Designing a minibinder against a Leptotrichia TIGR02646 family protein

How does a small protein cover a greasy patch while also satisfying the polar and charged groups around it? That was the problem posed by our target, a putative TIGR02646 family protein from Leptotrichia, whose site set aromatic rings and an isoleucine among amides and carboxylates.

The target sequence: MITEIFLTSCSDENTCGHWKQSDWDNKLFINPVEENPEEYFSYSIRTGKIIPKEEIGLKYEKAIKTIEILNLNENKLCEYRKKYINQIINSIRNFKNDDEKIEIINYFDELPTLKKFLIGNIKIL

The starting binder, 64 residues long: SEMERQIRGAIGRFLYLKGIVMADIEKLKPMSPNSPEYQRKMKKSQRFMAFIMRLLIKGIREAL

Co-folded model of the target and the binder:
Amino acid sequence: MITEIFLTSCSDENTCGHWKQSDWDNKLFINPVEENPEEYFSYSIRTGKIIPKEEIGLKYEKAIKTIEILNLNENKLCEYRKKYINQIINSIRNFKNDDEKIEIINYFDELPTLKKFLIGNIKIL
Amino acid sequence: SEMERQIRGAIGRFLYLKGIVMADIEKLKPMSPNSPEYQRKMKKSQRFMAFIMRLLIKGIREAL
């Protein structure tokens, strides 16, 4: 979902040529073809919100603008992420072995970026 | 006994995960069994069922 939302059509040569004349450094949109969204975004496990990974700087500004423009924290999206997070937490919380927990998490197909974030934060789940 | 409690715990964890897998398999019923997506998802569910069976056996063995 996030990666497909980032794709702005550049099917017109005049539009693409205009972009070459624009200062790329001034664009606050994240280009998913050339940039890794994981460098810009993190998650709130409690609320299901997407949040900036950095606290200040260009990456923070790009993340904030992207979240705003694409409405990434619309209520239905946040609730969807919360339900997914809760399902994963309920599936693993009675296990002690982190490798077993990770294999359980990998069974779920949805929201691959959020899933990767949860695996990276297995100790706090 | 403590052994009985540990075995019931292992069974409980297994039944919870089995319920999830069985619900996923139920979602596959409207799909053509010959479709690549059906075959991929069914194989994935079967591999995960084998995995949670191994977790059950491990939990029982650790209680003994």

All structures were computed, as was every judgment of whether binding rose, fell or held; nothing was measured.

At the start, the binder's first helix laid R13, Y16, L17 and I20 across target N90, S91, N94, F95, I104 and F108, while its D24 hydrogen-bonded to target Y107. The second helix brought F48, F51 and L55 against the target, flanked by K44 and K58, which formed salt bridges with target D109 and E100, respectively. Each variant was made from the best design so far.

1. The D24E+K44R variant's predicted affinity for the target was maintained. Binder E24 lost the hydrogen bond to target Y107. R44 reached more of the target's backbone but sat near its positive K115, and the salt bridge to target D109 passed to binder R40. Binder I20 also left target F108. Gains and losses may have cancelled, and neither substitution was kept.

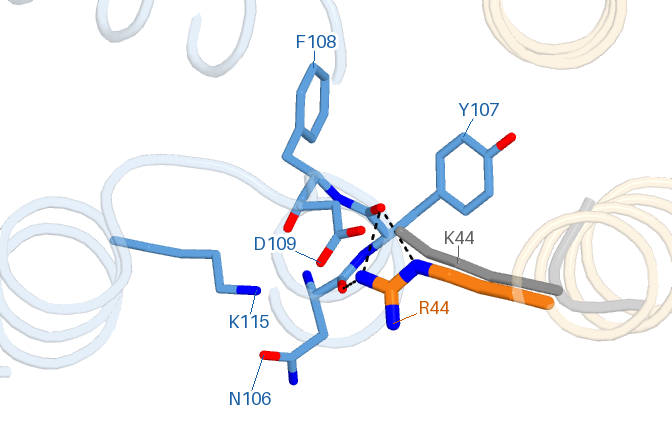
K44R beside target N106, Y107, F108, D109 and K115, with the old side chain gray, the new one orange and target residues blue. In every panel, a dashed line is a polar contact in that particular model; the text counts only contacts that most of the models share.

2. As a result of M3K+S45A, predicted affinity increased. Binder position 3, in the first helix, made no lasting target contact, and position 45 only grazed target Y107 before and after. The contacts offered no explanation, though alanine may have steadied the second helix. This became the best design so far.

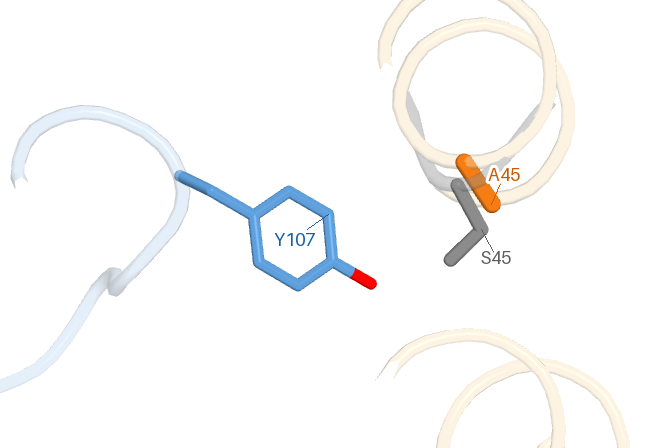
S45A beside target Y107.

3. Within the binder, the G9E change did not alter its modelled affinity. Neither glycine nor glutamate engaged the target from this first-helix position, so the added charge apparently had nothing to pair with. Glycine stayed.

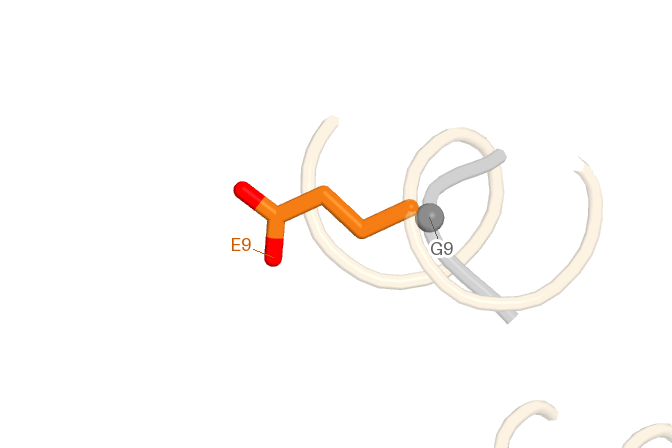
G9E, with no target residue close enough to draw.

4. The F51L variant was predicted to bind the target better. Leucine rested against target E103, as phenylalanine had, but one turn along the second helix, binder L55 now reached target I104. Removing the ring may have let that neighbor settle onto the hydrophobic patch. F51L was carried forward.

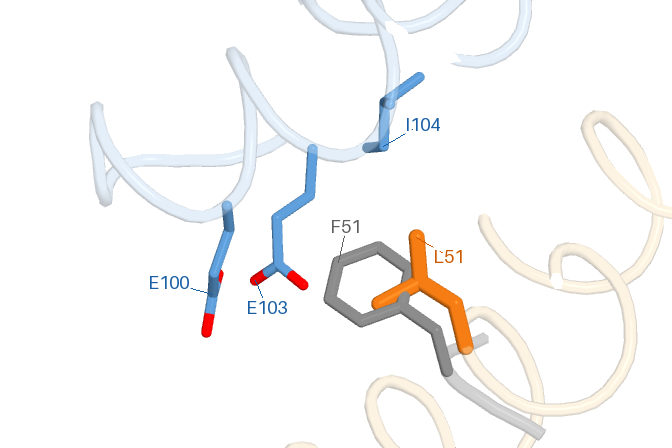
F51L with target E100, E103 and I104.

5. With Y38F, the modelled complex stayed about as strong as before. The substitution removed a hydroxyl from a second-helix residue that had no regular target partner in either form. It was not kept.

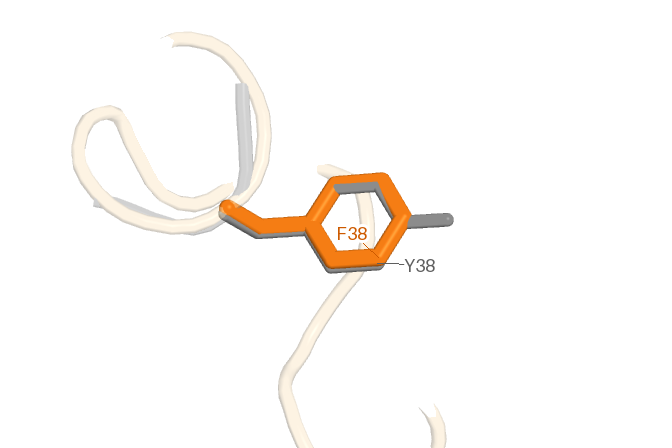
Y38F, with no target residue near enough to show.

6. The I20Y+A45F+L51I variant's predicted affinity decreased sharply. Binder Y20 kept target F108 and added Q87, F45 leaned on target Y107, and I51 still met target E103. Notice that touching more of the target did not mean fitting it better. Extra bulk or isoleucine's branching may have strained the packing, but no single cause could be isolated, and all three were dropped.

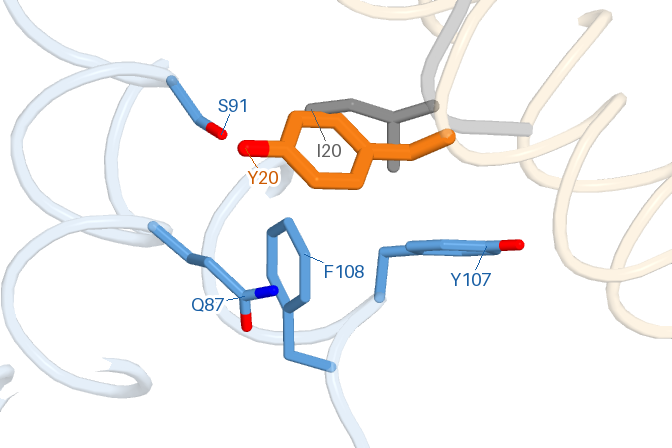
I20Y among target Q87, S91, Y107 and F108.

7. As a result of F48W+L55V, computed affinity fell steeply. Binder F48 had covered target I104 and Y107, and L55 had covered target F95, E100 and I104. The variant could not be placed reliably, so its contacts were unknown. Enlarging one central side chain while shortening another plausibly spoiled the fit, and the pair was discarded.

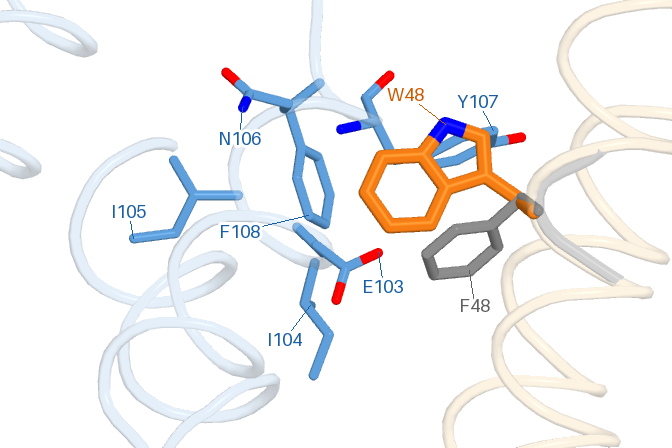
F48W laid onto the earlier design's pose, beside target E103 through F108.

8. Within the binder, the I20M+L55N change greatly decreased its predicted affinity. Binder I20 had rested on target F108, but no dependable binding arrangement now emerged. Asparagine at 55 would bring an amide toward target F95 and I104, whose side chains could not replace its hydrogen bonds to water. Methionine might also have contributed, and neither was retained.

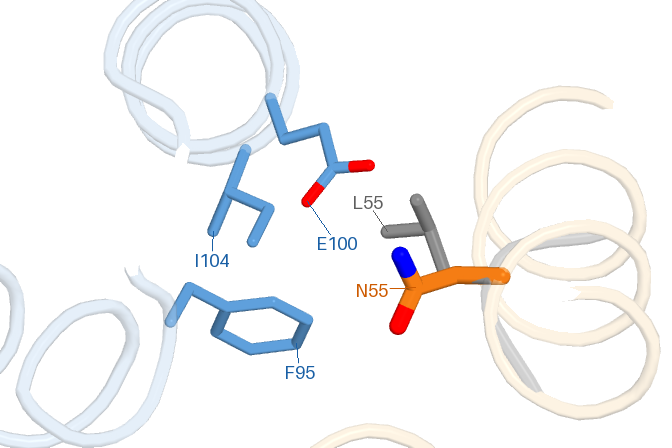
L55N superimposed on the earlier design's pose, with target F95, E100 and I104.

9. The Q39K variant was expected to bind about equally well. This second-helix position held no stable target contact as either an amide or a cation, so the lysine apparently gained nothing from the site's acidic residues. Glutamine stayed.

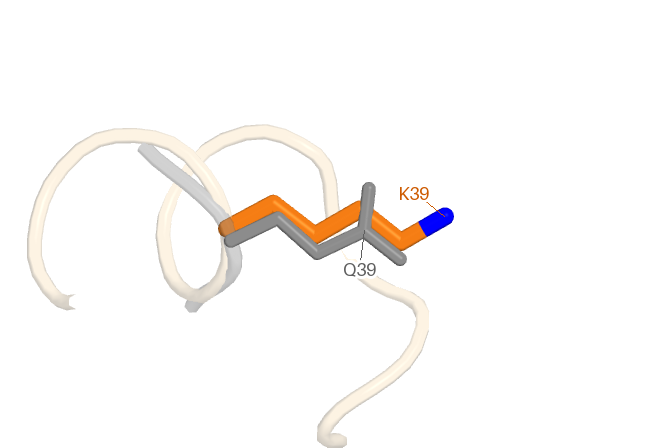
Q39K, with no target residue within drawing range.

10. Owing to F48M, the modelled complex weakened. Methionine still touched target I104 and Y107, so the partners were unchanged. A flexible thioether probably covered them less well than a flat, rigid ring, and the binder kept its phenylalanine.

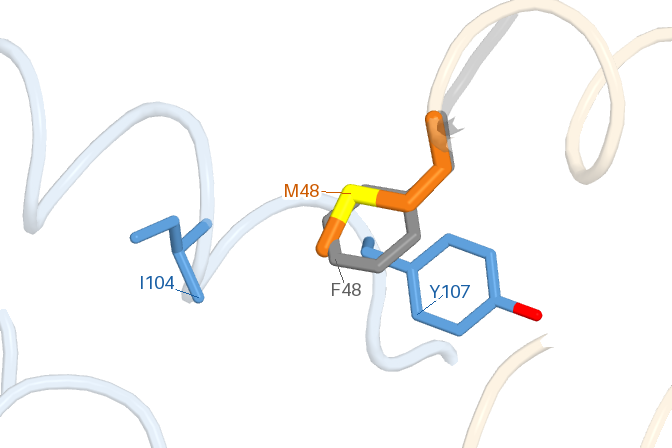
F48M against target I104 and Y107.

11. The L17F+L55E variant's computed affinity dropped a long way. Binder L17 had nestled against target S91, F95 and I104, sharing the last two with L55, and the variant's placement was too uncertain to read contacts from. The ring may have crowded this patch, or the carboxylate may have resisted burial beside target E100. Both leucines stayed.

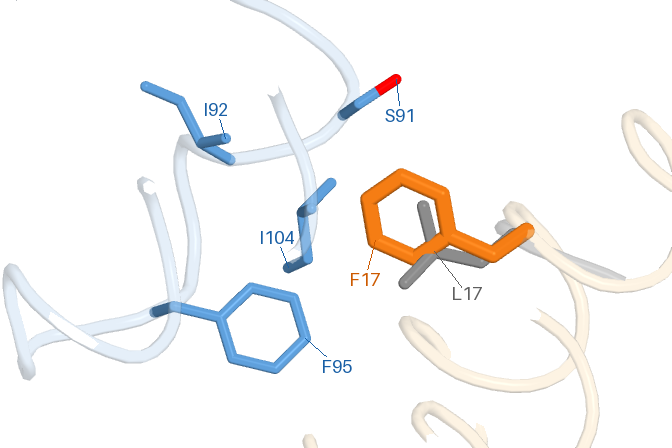
L17F laid onto the earlier design's pose, with target S91, I92, F95 and I104.

12. As a result of L51W, predicted affinity decreased. Tryptophan spread from target E103 onto E100 and I104, and binder K44 gained a hydrogen bond to the backbone of target N106. However, binder L55 lost target I104, the very contact that had appeared with F51L. This again suggested that a ring at 51 hindered its neighbor, and leucine remained.

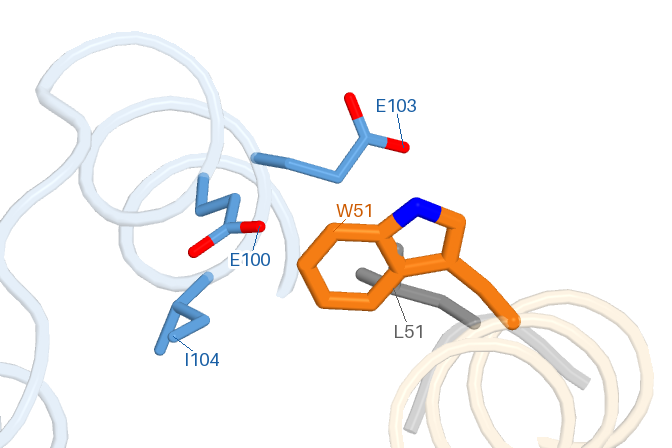
L51W with target E100, E103 and I104.

13. Within the binder, the Q6K+M53K+L64Q change increased its predicted affinity. These positions, in the first helix, second helix and terminal loop, had no persistent target contacts before or after, leaving the gain unexplained. Added positive charge might have suited the acidic site from a distance. All three entered the best design so far.

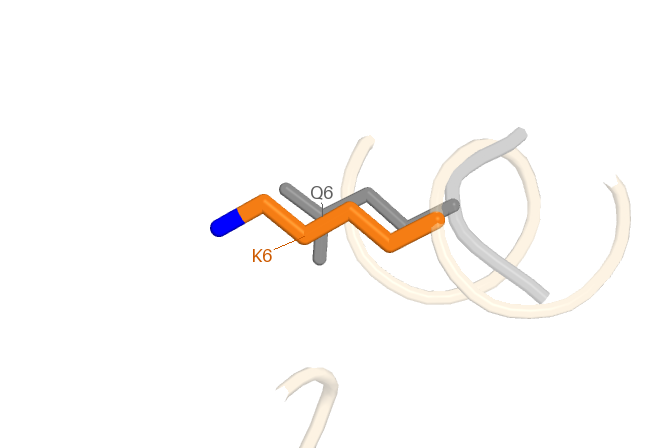
Q6K, with no target residue close enough to appear.

14. The R13G+A45Y variant was predicted to bind better. Glycine gave up most of binder R13's contact with target N94 and F95, while tyrosine settled against target Y107, which alanine had only brushed. Binder D24 stopped packing against that ring but kept its hydrogen bond. The aromatic contact was a plausible benefit, although neither substitution was tested alone. Both were carried forward.

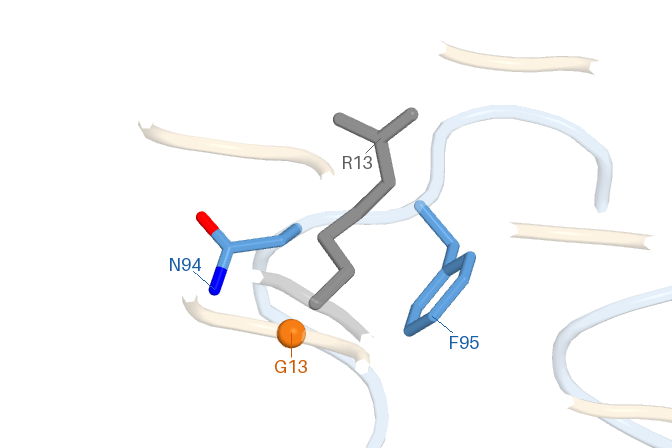
R13G beside target N94 and F95.

15. Owing to L55A, the computed complex weakened. Alanine retained target F95 but no longer reached E100 or I104, and binder K6 came near the like charge of target K96. A methyl group was probably too short to span the patch, and leucine was kept.

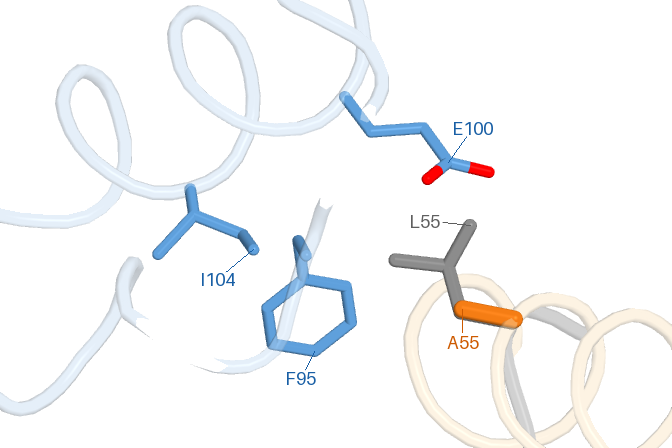
L55A with target F95, E100 and I104.

16. The F48W variant's predicted affinity decreased sharply. Tryptophan met the same target residues, I104 and Y107, so the partners alone did not explain the loss. Taken with methionine's result, this suggested a space closely matched to phenylalanine's size and shape. F48 stayed.

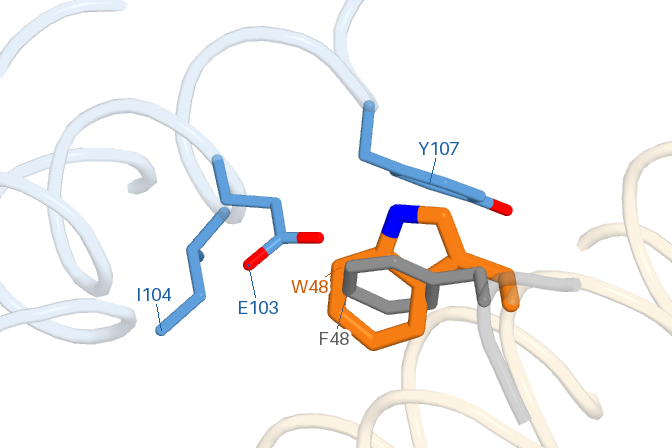
F48W beside target E103, I104 and Y107.

17. As a result of G9Y+D24I, modelled affinity decreased. Where glycine had by now skimmed target N94, tyrosine packed against it, with hydrogen bonds to N94 and the backbone of target R93. Binder I20, Y45 and R47 gained contacts with target Q87, D109 and Y107, respectively. But target Y107 lost its hydrogen bond to binder position 24 and its packing with binder V21 and Y45. Those losses may have outweighed the gains, and the pair was dropped.

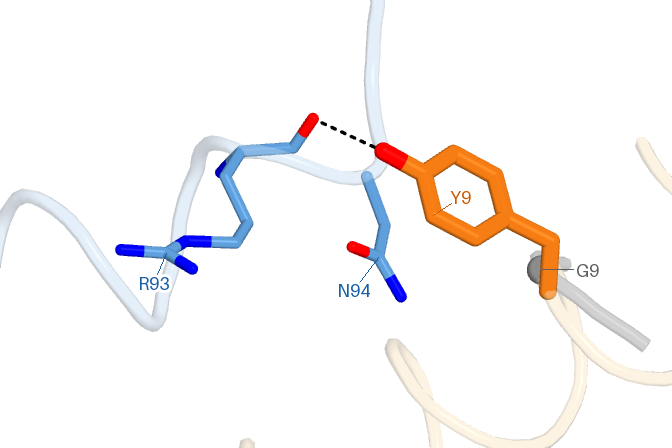
G9Y beside target R93 and N94.

18. Within the binder, the I20W+L51N change greatly decreased its computed affinity. Binder I20 and L51 had met target F108 and E103, respectively, but the variant yielded no trustworthy arrangement. Tryptophan may have been too bulky, and asparagine offered less nonpolar surface and less support for a helix. Neither was kept.

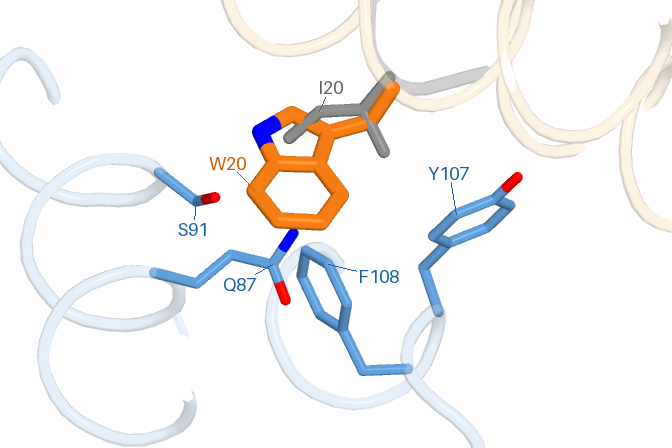
I20W overlaid on the earlier design's pose, with target Q87, S91, Y107 and F108.

The best design overall was variant 14, carrying M3K+Q6K+R13G+S45Y+F51L+M53K+L64Q relative to the start. It was predicted to bind far better than the starting design, with a confidently modelled interface.

Its sequence: SEKERKIRGAIGGFLYLKGIVMADIEKLKPMSPNSPEYQRKMKKYQRFMALIKRLLIKGIREAQ

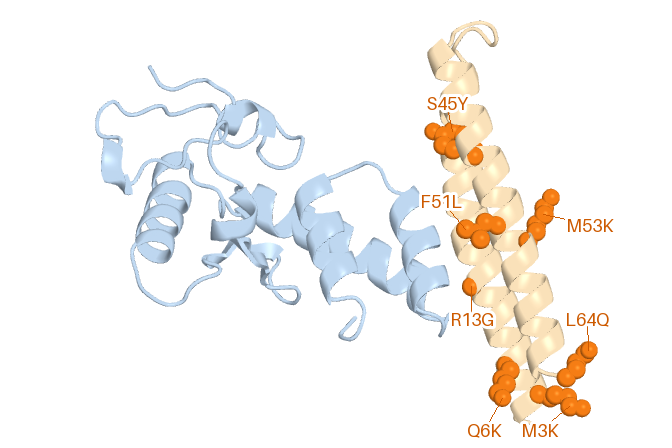
The final complex, with the target pale blue, the binder pale orange and side chains that differ from the start as orange spheres.

So what did this target want? The predictions favored a closely fitted hydrophobic center: binder L17 and L55 over target F95 and I104, binder F48 against target I104 and Y107, and binder I20 on target F108. Single substitutions supported phenylalanine at 48, leucine over alanine at 55, and leucine over the rings tried at 51. The case for aliphatic residues at 17 and 20 was less direct, since they changed only in combinations.

Around that center, the favored design surrounded target Y107 with nonpolar V21, aromatic Y45 and hydrogen bonds from D24 and K44. Binder Y16 covered target N90 and S91, and the lysines at 44 and 58 paired with target D109 and E100. Away from the interface, the predictions also favored combinations that placed lysines at binder positions 3, 6 and 53.

They argued against methionine or tryptophan at 48, tryptophan at 51 and alanine at 55. More tentatively, they disfavored large rings at 17 or 20, polar side chains at 51 or 55, and giving up D24's hydrogen bond. On the whole, they favored preserving the fit over target F95, I104 and Y107 above adding contacts at its expense.